# Side-chain changes in a nanobody against a bacterial toxin

The target is the toxin component of a toxin-antitoxin system from Alphaproteobacteria.

Target sequence: MEIEFDPAKDEANRQKHGVGLSLALVVLSNLVGEIPDERHDYGEARINGFGLVVGRLYVCTYTLRGEVFRVISVRKANKREQSKWLSA

Starting nanobody, numbered sequentially along the chain: DVQLVESGGGLVQPGGSLRLSCAASGRTFDILRMGWFRQAPGKEREFIGAILWSVGLTYYALSEKGRFTISRDNSKNTLYLQMNSLRPEDTAVYYCAARLKGSGSGRGRFDYWGQGTLVTVSS

The predicted pose of the binder on its target:
Amino acid sequence: MEIEFDPAKDEANRQKHGVGLSLALVVLSNLVGEIPDERHDYGEARINGFGLVVGRLYVCTYTLRGEVFRVISVRKANKREQSKWLSA
Amino acid sequence: DVQLVESGGGLVQPGGSLRLSCAASGRTFDILRMGWFRQAPGKEREFIGAILWSVGLTYYALSEKGRFTISRDNSKNTLYLQMNSLRPEDTAVYYCAARLKGSGSGRGRFDYWGQGTLVTVSS
Repeated sequence: MEIEFDPAKDEANRQKHGVGLSLALVVLSNLVGEIPDERHDYGEARINGFGLVVGRLYVCTYTLRGEVFRVISVRKANKREQSKWLSA
Repeated sequence: DVQLVESGGGLVQPGGSLRLSCAASGRTFDILRMGWFRQAPGKEREFIGAILWSVGLTYYALSEKGRFTISRDNSKNTLYLQMNSLRPEDTAVYYCAARLKGSGSGRGRFDYWGQGTLVTVSS
């Protein structure tokens, strides 16, 4: 399965979170959960996928278009997210 | 480990409708996504669509023209594919697939597959 992303969003993610959007490949290969992003929804549903990257929980936000994950952001999970997804 | 069993395939006339079912058993609590694929003779396997299991959000292949609808019955661990306005080109083996929590073999791929059910659309 392939991912895609906007180069501008990739650069913004590098500036804000210190990692590129291509890291989503690893997150999506090691998912422990997926939930809808409840914040704002114009046109396309956004999904938060939580997965392990070398033992650390990351979250990527994406939309689904056919078989392709359109990745919007990738970051390390915060403490509340870690408690939710890693304590189970 | 999850086992997937498709049913509901058969012979149908052009313009007809058919509903496929896929019953899941085993590690059903760990299911993240389930989906439908098909493979016509001599062709590559084609994604139809999928559902995020716990929340019921569906998504479809970009080529999908709105004739097929995915649904599920969470209490029965069963995935459905409603196919309408069937055409001879829809003749294929239809496969149910699942992605479970944890490490998969592919990046967001479906790791568990049923044996398939044959749909033949012919007058």

Every structure here is predicted, and every outcome rests on a computed assessment of the interface, not on a measurement.

## CDR3 and CDR1 along target residues 28 to 33

Q: Binder K101, in CDR3, only grazes target L31 and V32. What does K101->M do?

A: The variant underperforms the starting design in silico. It cannot be placed on the target with confidence, so there are no new contacts to interpret. Methionine keeps much of lysine's length without its charge, which suggests that the charged tip matters, although lysine's faint contacts do not show why.

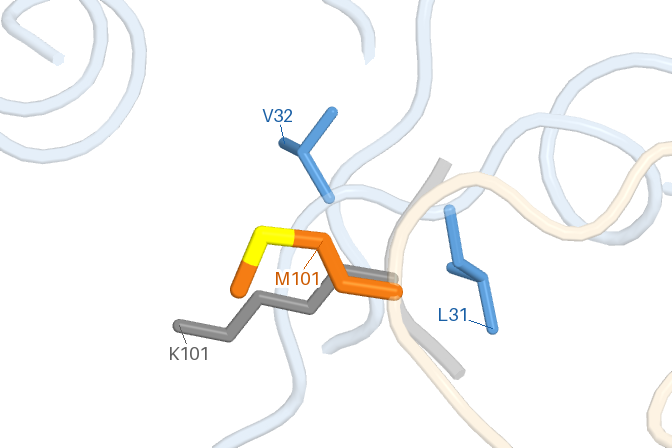
K101->M near target L31 and V32, with the old side chain in gray, the new one in orange and the target's residues in blue. Each close-up shows one of several predicted models, with close polar atoms joined by dashes; the discussion ignores those that don't recur across predictions.

Q: K101->G removes the same side chain from beside target L31 and V32. How does it fare?

A: It also underperforms in silico, again without a reliable binding pose. Neither a long neutral side chain nor a missing one stands in for lysine, whose role may be indirect. The start remains the working design.

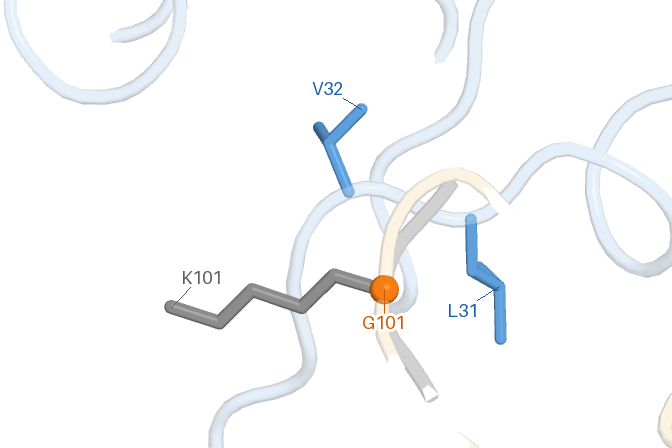
K101->G beside target L31 and V32.

Q: Binder G108, further along CDR3, shares a backbone hydrogen bond with target L28. What follows from G108->L?

A: The result is about level with the working design in silico, and glycine stays. Leucine merely brushes target E2, and the bond to target L28 is gone, so that bond is probably dispensable.

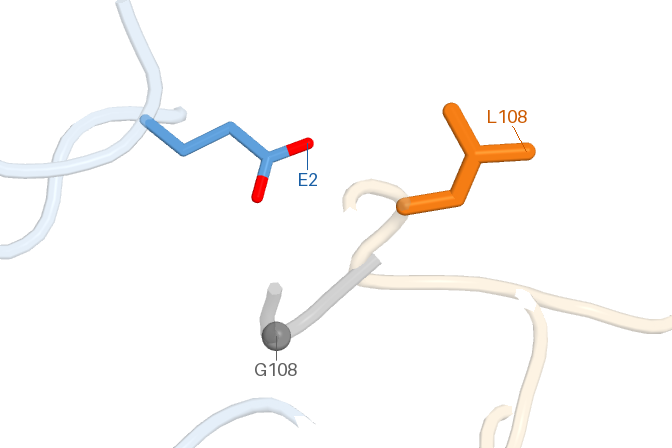
G108->L near target E2, with the old binder laid onto the new pose.

Q: In CDR1, binder L32 rests against target L31 and G33. What is the effect of L32->A?

A: This change underperforms by a wide margin in silico and is dropped. No dependable pose emerges. Target G33 has no side chain, so the binder's leucine likely covers an exposed stretch of strand beside the nonpolar target L31, which alanine would be too short to do.

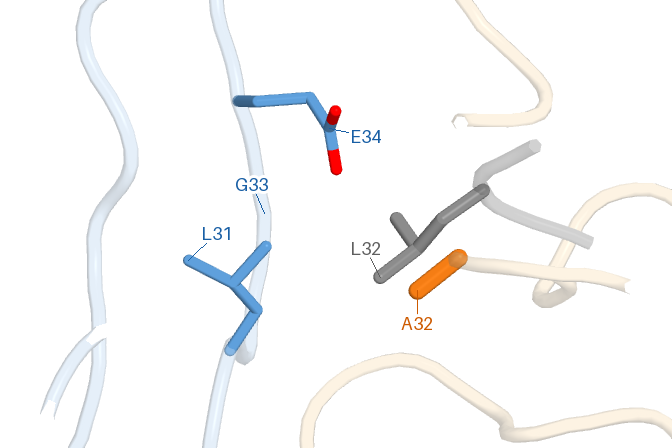
L32->A with target L31, G33 and E34.

## CDR3 at the target's 64 to 69 hairpin

Q: Binder R109, in CDR3, has no lasting contact with the target. How does R109->P compare?

A: It outperforms the working design in silico and is carried forward. Proline lies against target L64, E67, V68 and F69, where two strands meet in a turn. Its compact ring plausibly suits this partly nonpolar patch while stiffening the binder's loop.

Other contacts shift too. Binder F37 reaches target G66, and binder L52 gains target E34 and P36. Binder F47 leaves target E67, binder L57 leaves target A45, and binder G108 gives up its bond to target L28.

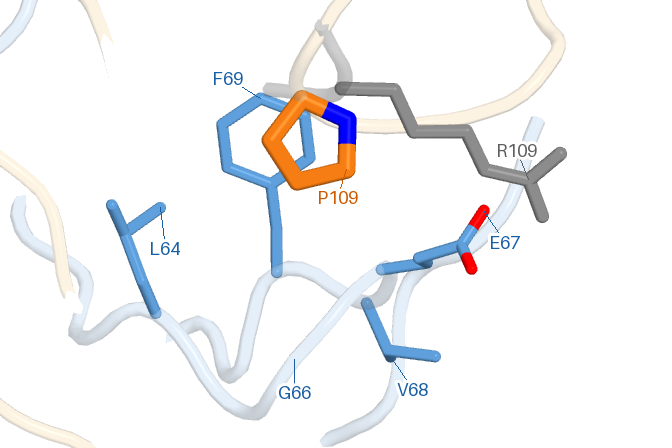
R109->P with target L64, G66, E67, V68 and F69, the old binder laid onto the new pose.

Q: With binder P109 now against target L64, E67, V68 and F69, what does P109->L do?

A: The two designs perform about equally in silico, so proline is retained. Leucine touches target L64, E67 and F69 but not V68, while binder F37 loses target G66 and binder L62 loses target E44. In this setting, another nonpolar side chain seems able to cover the patch.

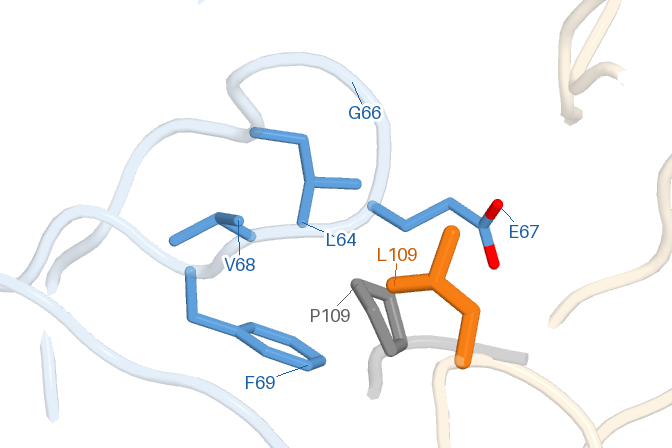
P109->L beside target L64, G66, E67, V68 and F69.

Q: P109->Q puts a polar amide where proline meets the same four target residues. What happens?

A: Glutamine underperforms in silico, and proline stays. The new residue hydrogen-bonds to the backbone of target G66 and E67 and lies against E67 and F69, but misses L64 and V68. Binder R33 also loses its hydrogen bond to target Y62, and binder F37 and Y59 part from target G66 and A45, respectively. The new bonds apparently do not repay these losses, perhaps because an amide bonds just as well with water.

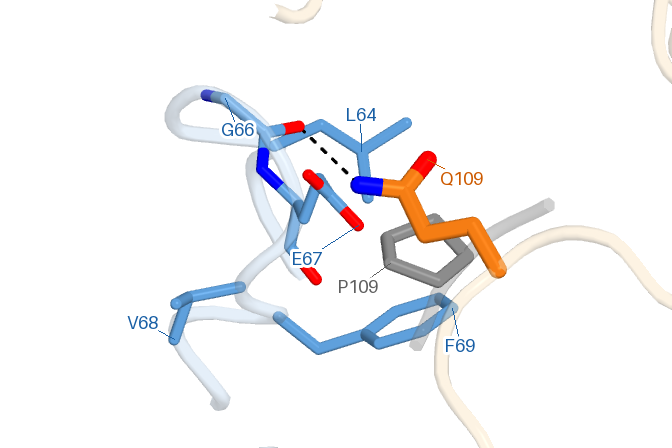
P109->Q beside target L64, G66, E67, V68 and F69.

## CDR1 and CDR3 around target E34, F69 and L28

Q: Binder R33, in CDR1, forms a salt bridge with target E34 and a hydrogen bond with target Y62. How does R33->M fare?

A: In silico it underperforms the working design, which keeps arginine. Methionine settles against target I47 and L64, and binder L52 loses its contact with that isoleucine. Binder R99 takes up a salt bridge with target E34 and touches target F69. This rearrangement seems a poor substitute for one side chain that serves both the acid and the tyrosine.

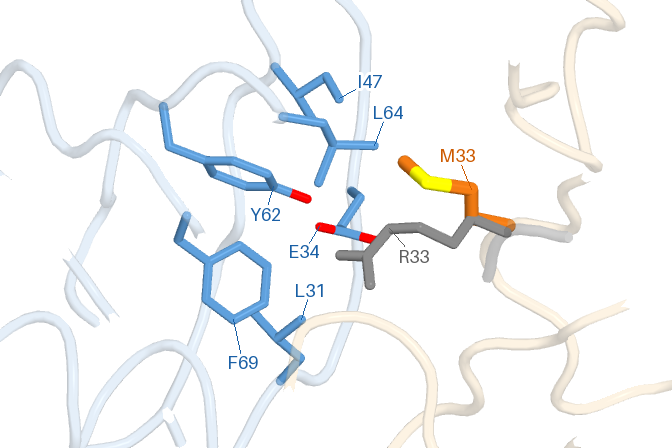
R33->M with target L31, E34, I47, Y62, L64 and F69.

Q: In the working design, binder G108 now has only glancing contact with target M1, E2, E67 and F69. What does G108->N do?

A: It underperforms in silico and is set aside. Asparagine just skims target E2 and F69, so the contacts do not explain the result. Size alone is a doubtful cause, since leucine is tolerated here, although that comparison has arginine at binder position 109.

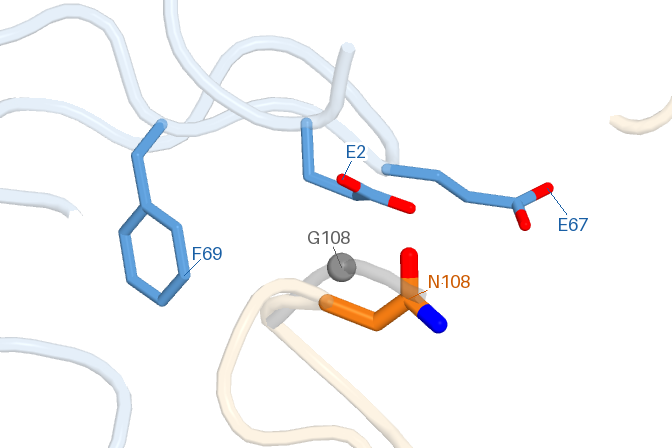
G108->N near target E2, E67 and F69.

Q: Binder R99, in CDR3, hydrogen-bonds to the backbone of target L28 and leans on target L31. What comes of R99->T?

A: The threonine variant underperforms in silico, so R99 remains. Threonine makes no consistent contact with the target. Reach is the likely reason: arginine can lay its long stem against the leucine while its tip donates a bond to the backbone.

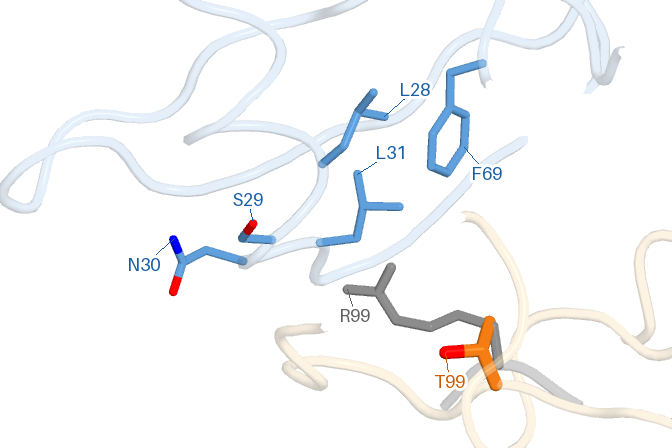
R99->T with target L28, S29, N30, L31 and F69.

## CDR2 at target P36 and CDR3 at target S29

Q: Binder L57, in CDR2, sits against target P36. What is the effect of L57->H?

A: Histidine outperforms leucine in silico and joins P109 in the working design. It touches the same target P36, so no new partner accounts for the gain. Its flat ring may fit well against the proline, or its polarity may suit a partly exposed site.

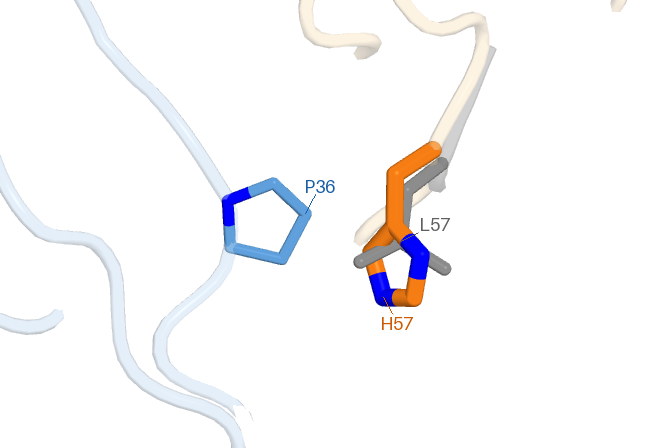
L57->H beside target P36.

Q: The backbone of binder G104, in CDR3, hydrogen-bonds to that of target S29. How does G104->S compare?

A: This variant outperforms the working design in silico and replaces it. Serine keeps the bond to target S29, and nearby binder R107 gains both a backbone hydrogen bond and a salt bridge with target E2. Serine allows fewer backbone shapes than glycine, so it may steady the loop in a form that brings R107 to the target.

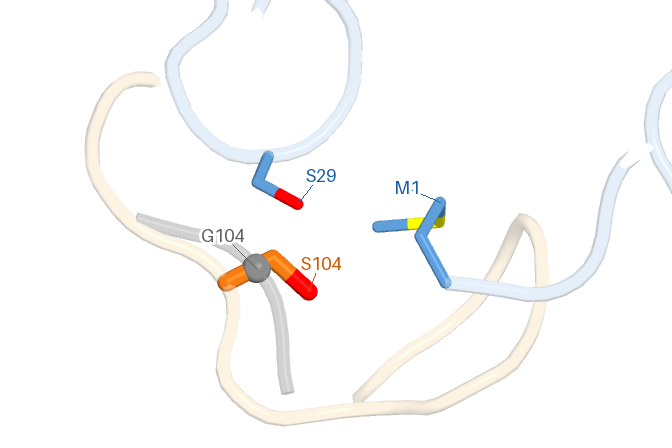
G104->S with target M1 and S29.

Q: Binder L52, in CDR2, nestles among target E34, I35, P36 and I47. What does L52->V do?

A: Valine underperforms in silico and is not kept. Of those partners it retains only target E34, against which binder R33 also gains packing. Both side chains are nonpolar, so the likely problem is that valine is too short to span the patch.

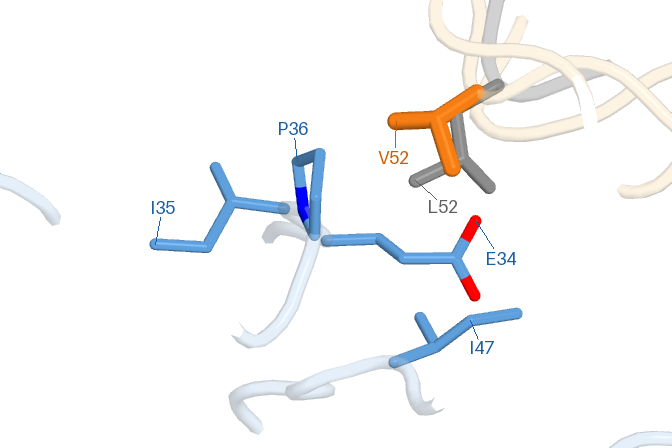
L52->V with target E34, I35, P36 and I47.

## The target's strand surface around L64

Q: The working design now includes H57 and S104, and binder P109 still meets target L64, E67, V68 and F69. What does P109->L do in this setting?

A: Here it underperforms heavily in silico, and proline stays. Leucine again touches target L64, E67 and F69, but this time binder R33 loses its hydrogen bond to target Y62 and binder R107 its salt bridge to target E2.

Leucine's own partners match those in the earlier, neutral trial, so the cost is probably indirect. Proline may support a loop shape on which this version of the interface depends. A change tolerated in one design need not be tolerated in a close relative.

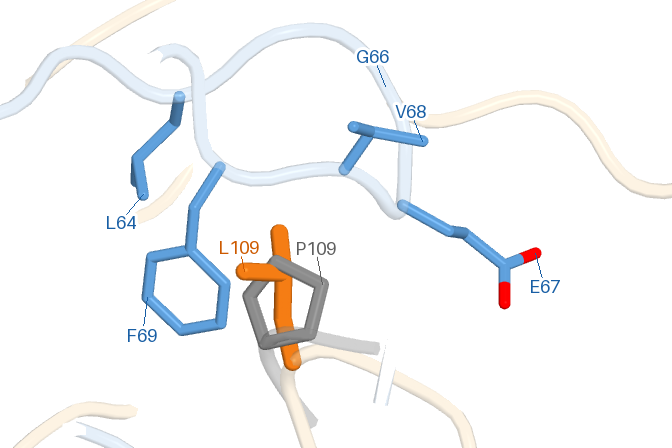
P109->L with target L64, G66, E67, V68 and F69.

Q: Binder Y59, in CDR2, lies over target A45 and I47. What follows from Y59->W?

A: It roughly matches the working design in silico, so tyrosine is kept. Tryptophan holds both contacts and extends to target L64, while binder R107 loses its salt bridge to target E2 and binder P109 loses target V68. The larger ring's gain may be cancelled by these losses.

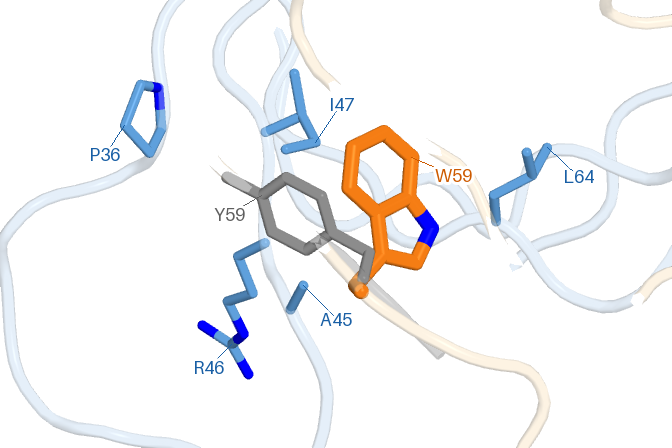
Y59->W with target P36, A45, R46, I47 and L64.

Q: Binder R33 pairs with target E34, hydrogen-bonds to target Y62 and rests on target F69. How does R33->E fare?

A: In silico it underperforms by a large margin and is dropped. Glutamate puts a negative charge near target E34 and makes none of arginine's interactions. Binder V55 also leaves target P36, and binder R107 loses both links to target E2. Repulsion in place of attraction probably disturbs the wider interface, which would fit the milder loss with neutral methionine.

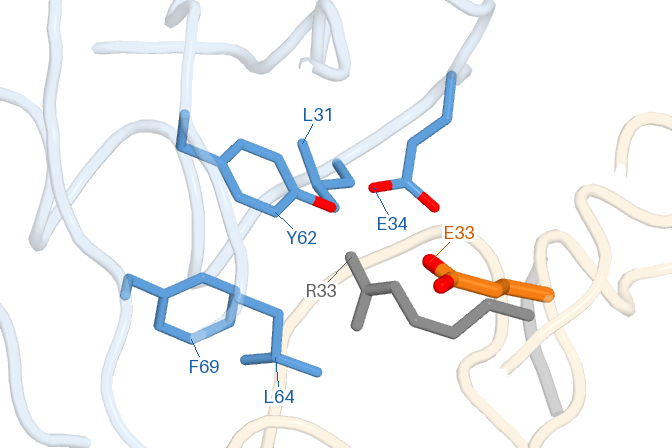
R33->E with target L31, E34, Y62, L64 and F69.

## The whole interface

The best design of the series carries L57->H + G104->S + R109->P. It far outperforms the start in silico, and its interface is predicted with confidence.

Final nanobody: DVQLVESGGGLVQPGGSLRLSCAASGRTFDILRMGWFRQAPGKEREFIGAILWSVGHTYYALSEKGRFTISRDNSKNTLYLQMNSLRPEDTAVYYCAARLKGSSSGRGPFDYWGQGTLVTVSS

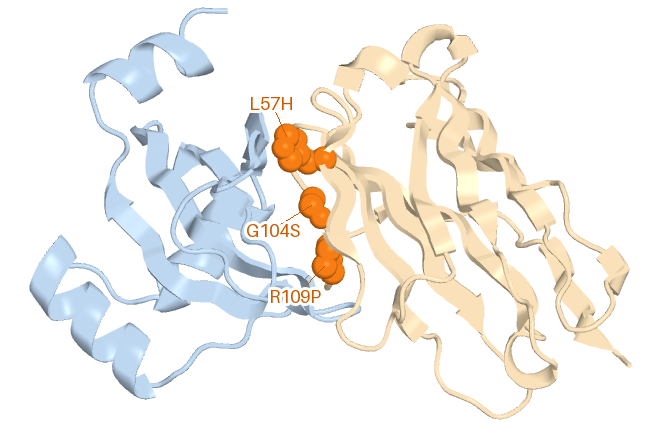
The final complex, with the target in pale blue, the binder in pale orange and the side chains that differ from the start as orange spheres.

## What this target wants from a binder

The predictions favor arginine at two binder positions: R33 for target E34, Y62 and F69, and R99 for target L28 and L31. They also favor nonpolar side chains with enough reach, with binder L32 over target L31 and G33 and binder L52 spanning target E34 to P36 and I47. Histidine is preferred to leucine at binder position 57, and either tyrosine or tryptophan serves at 59.

In CDR3, the predictions favor proline at 109 against the target's hairpin and serine at 104, which comes with binder R107 engaging target E2. Lysine is preferred at 101, for reasons the contacts leave open. The modelled interface also includes hydrogen bonds from binder G102 and S103 to target L31 and N30, and binder framework residues F37, R45, F47 and W113 around the hairpin, though no trial changes these.

Above all, the predictions argue against an acid at binder position 33, a side chain as small as alanine at 32, and leucine at 109 once H57 and S104 are present. They also disfavor methionine at 33, shorter side chains at 52 and 99, methionine or glycine at 101, asparagine at 108 and glutamine at 109.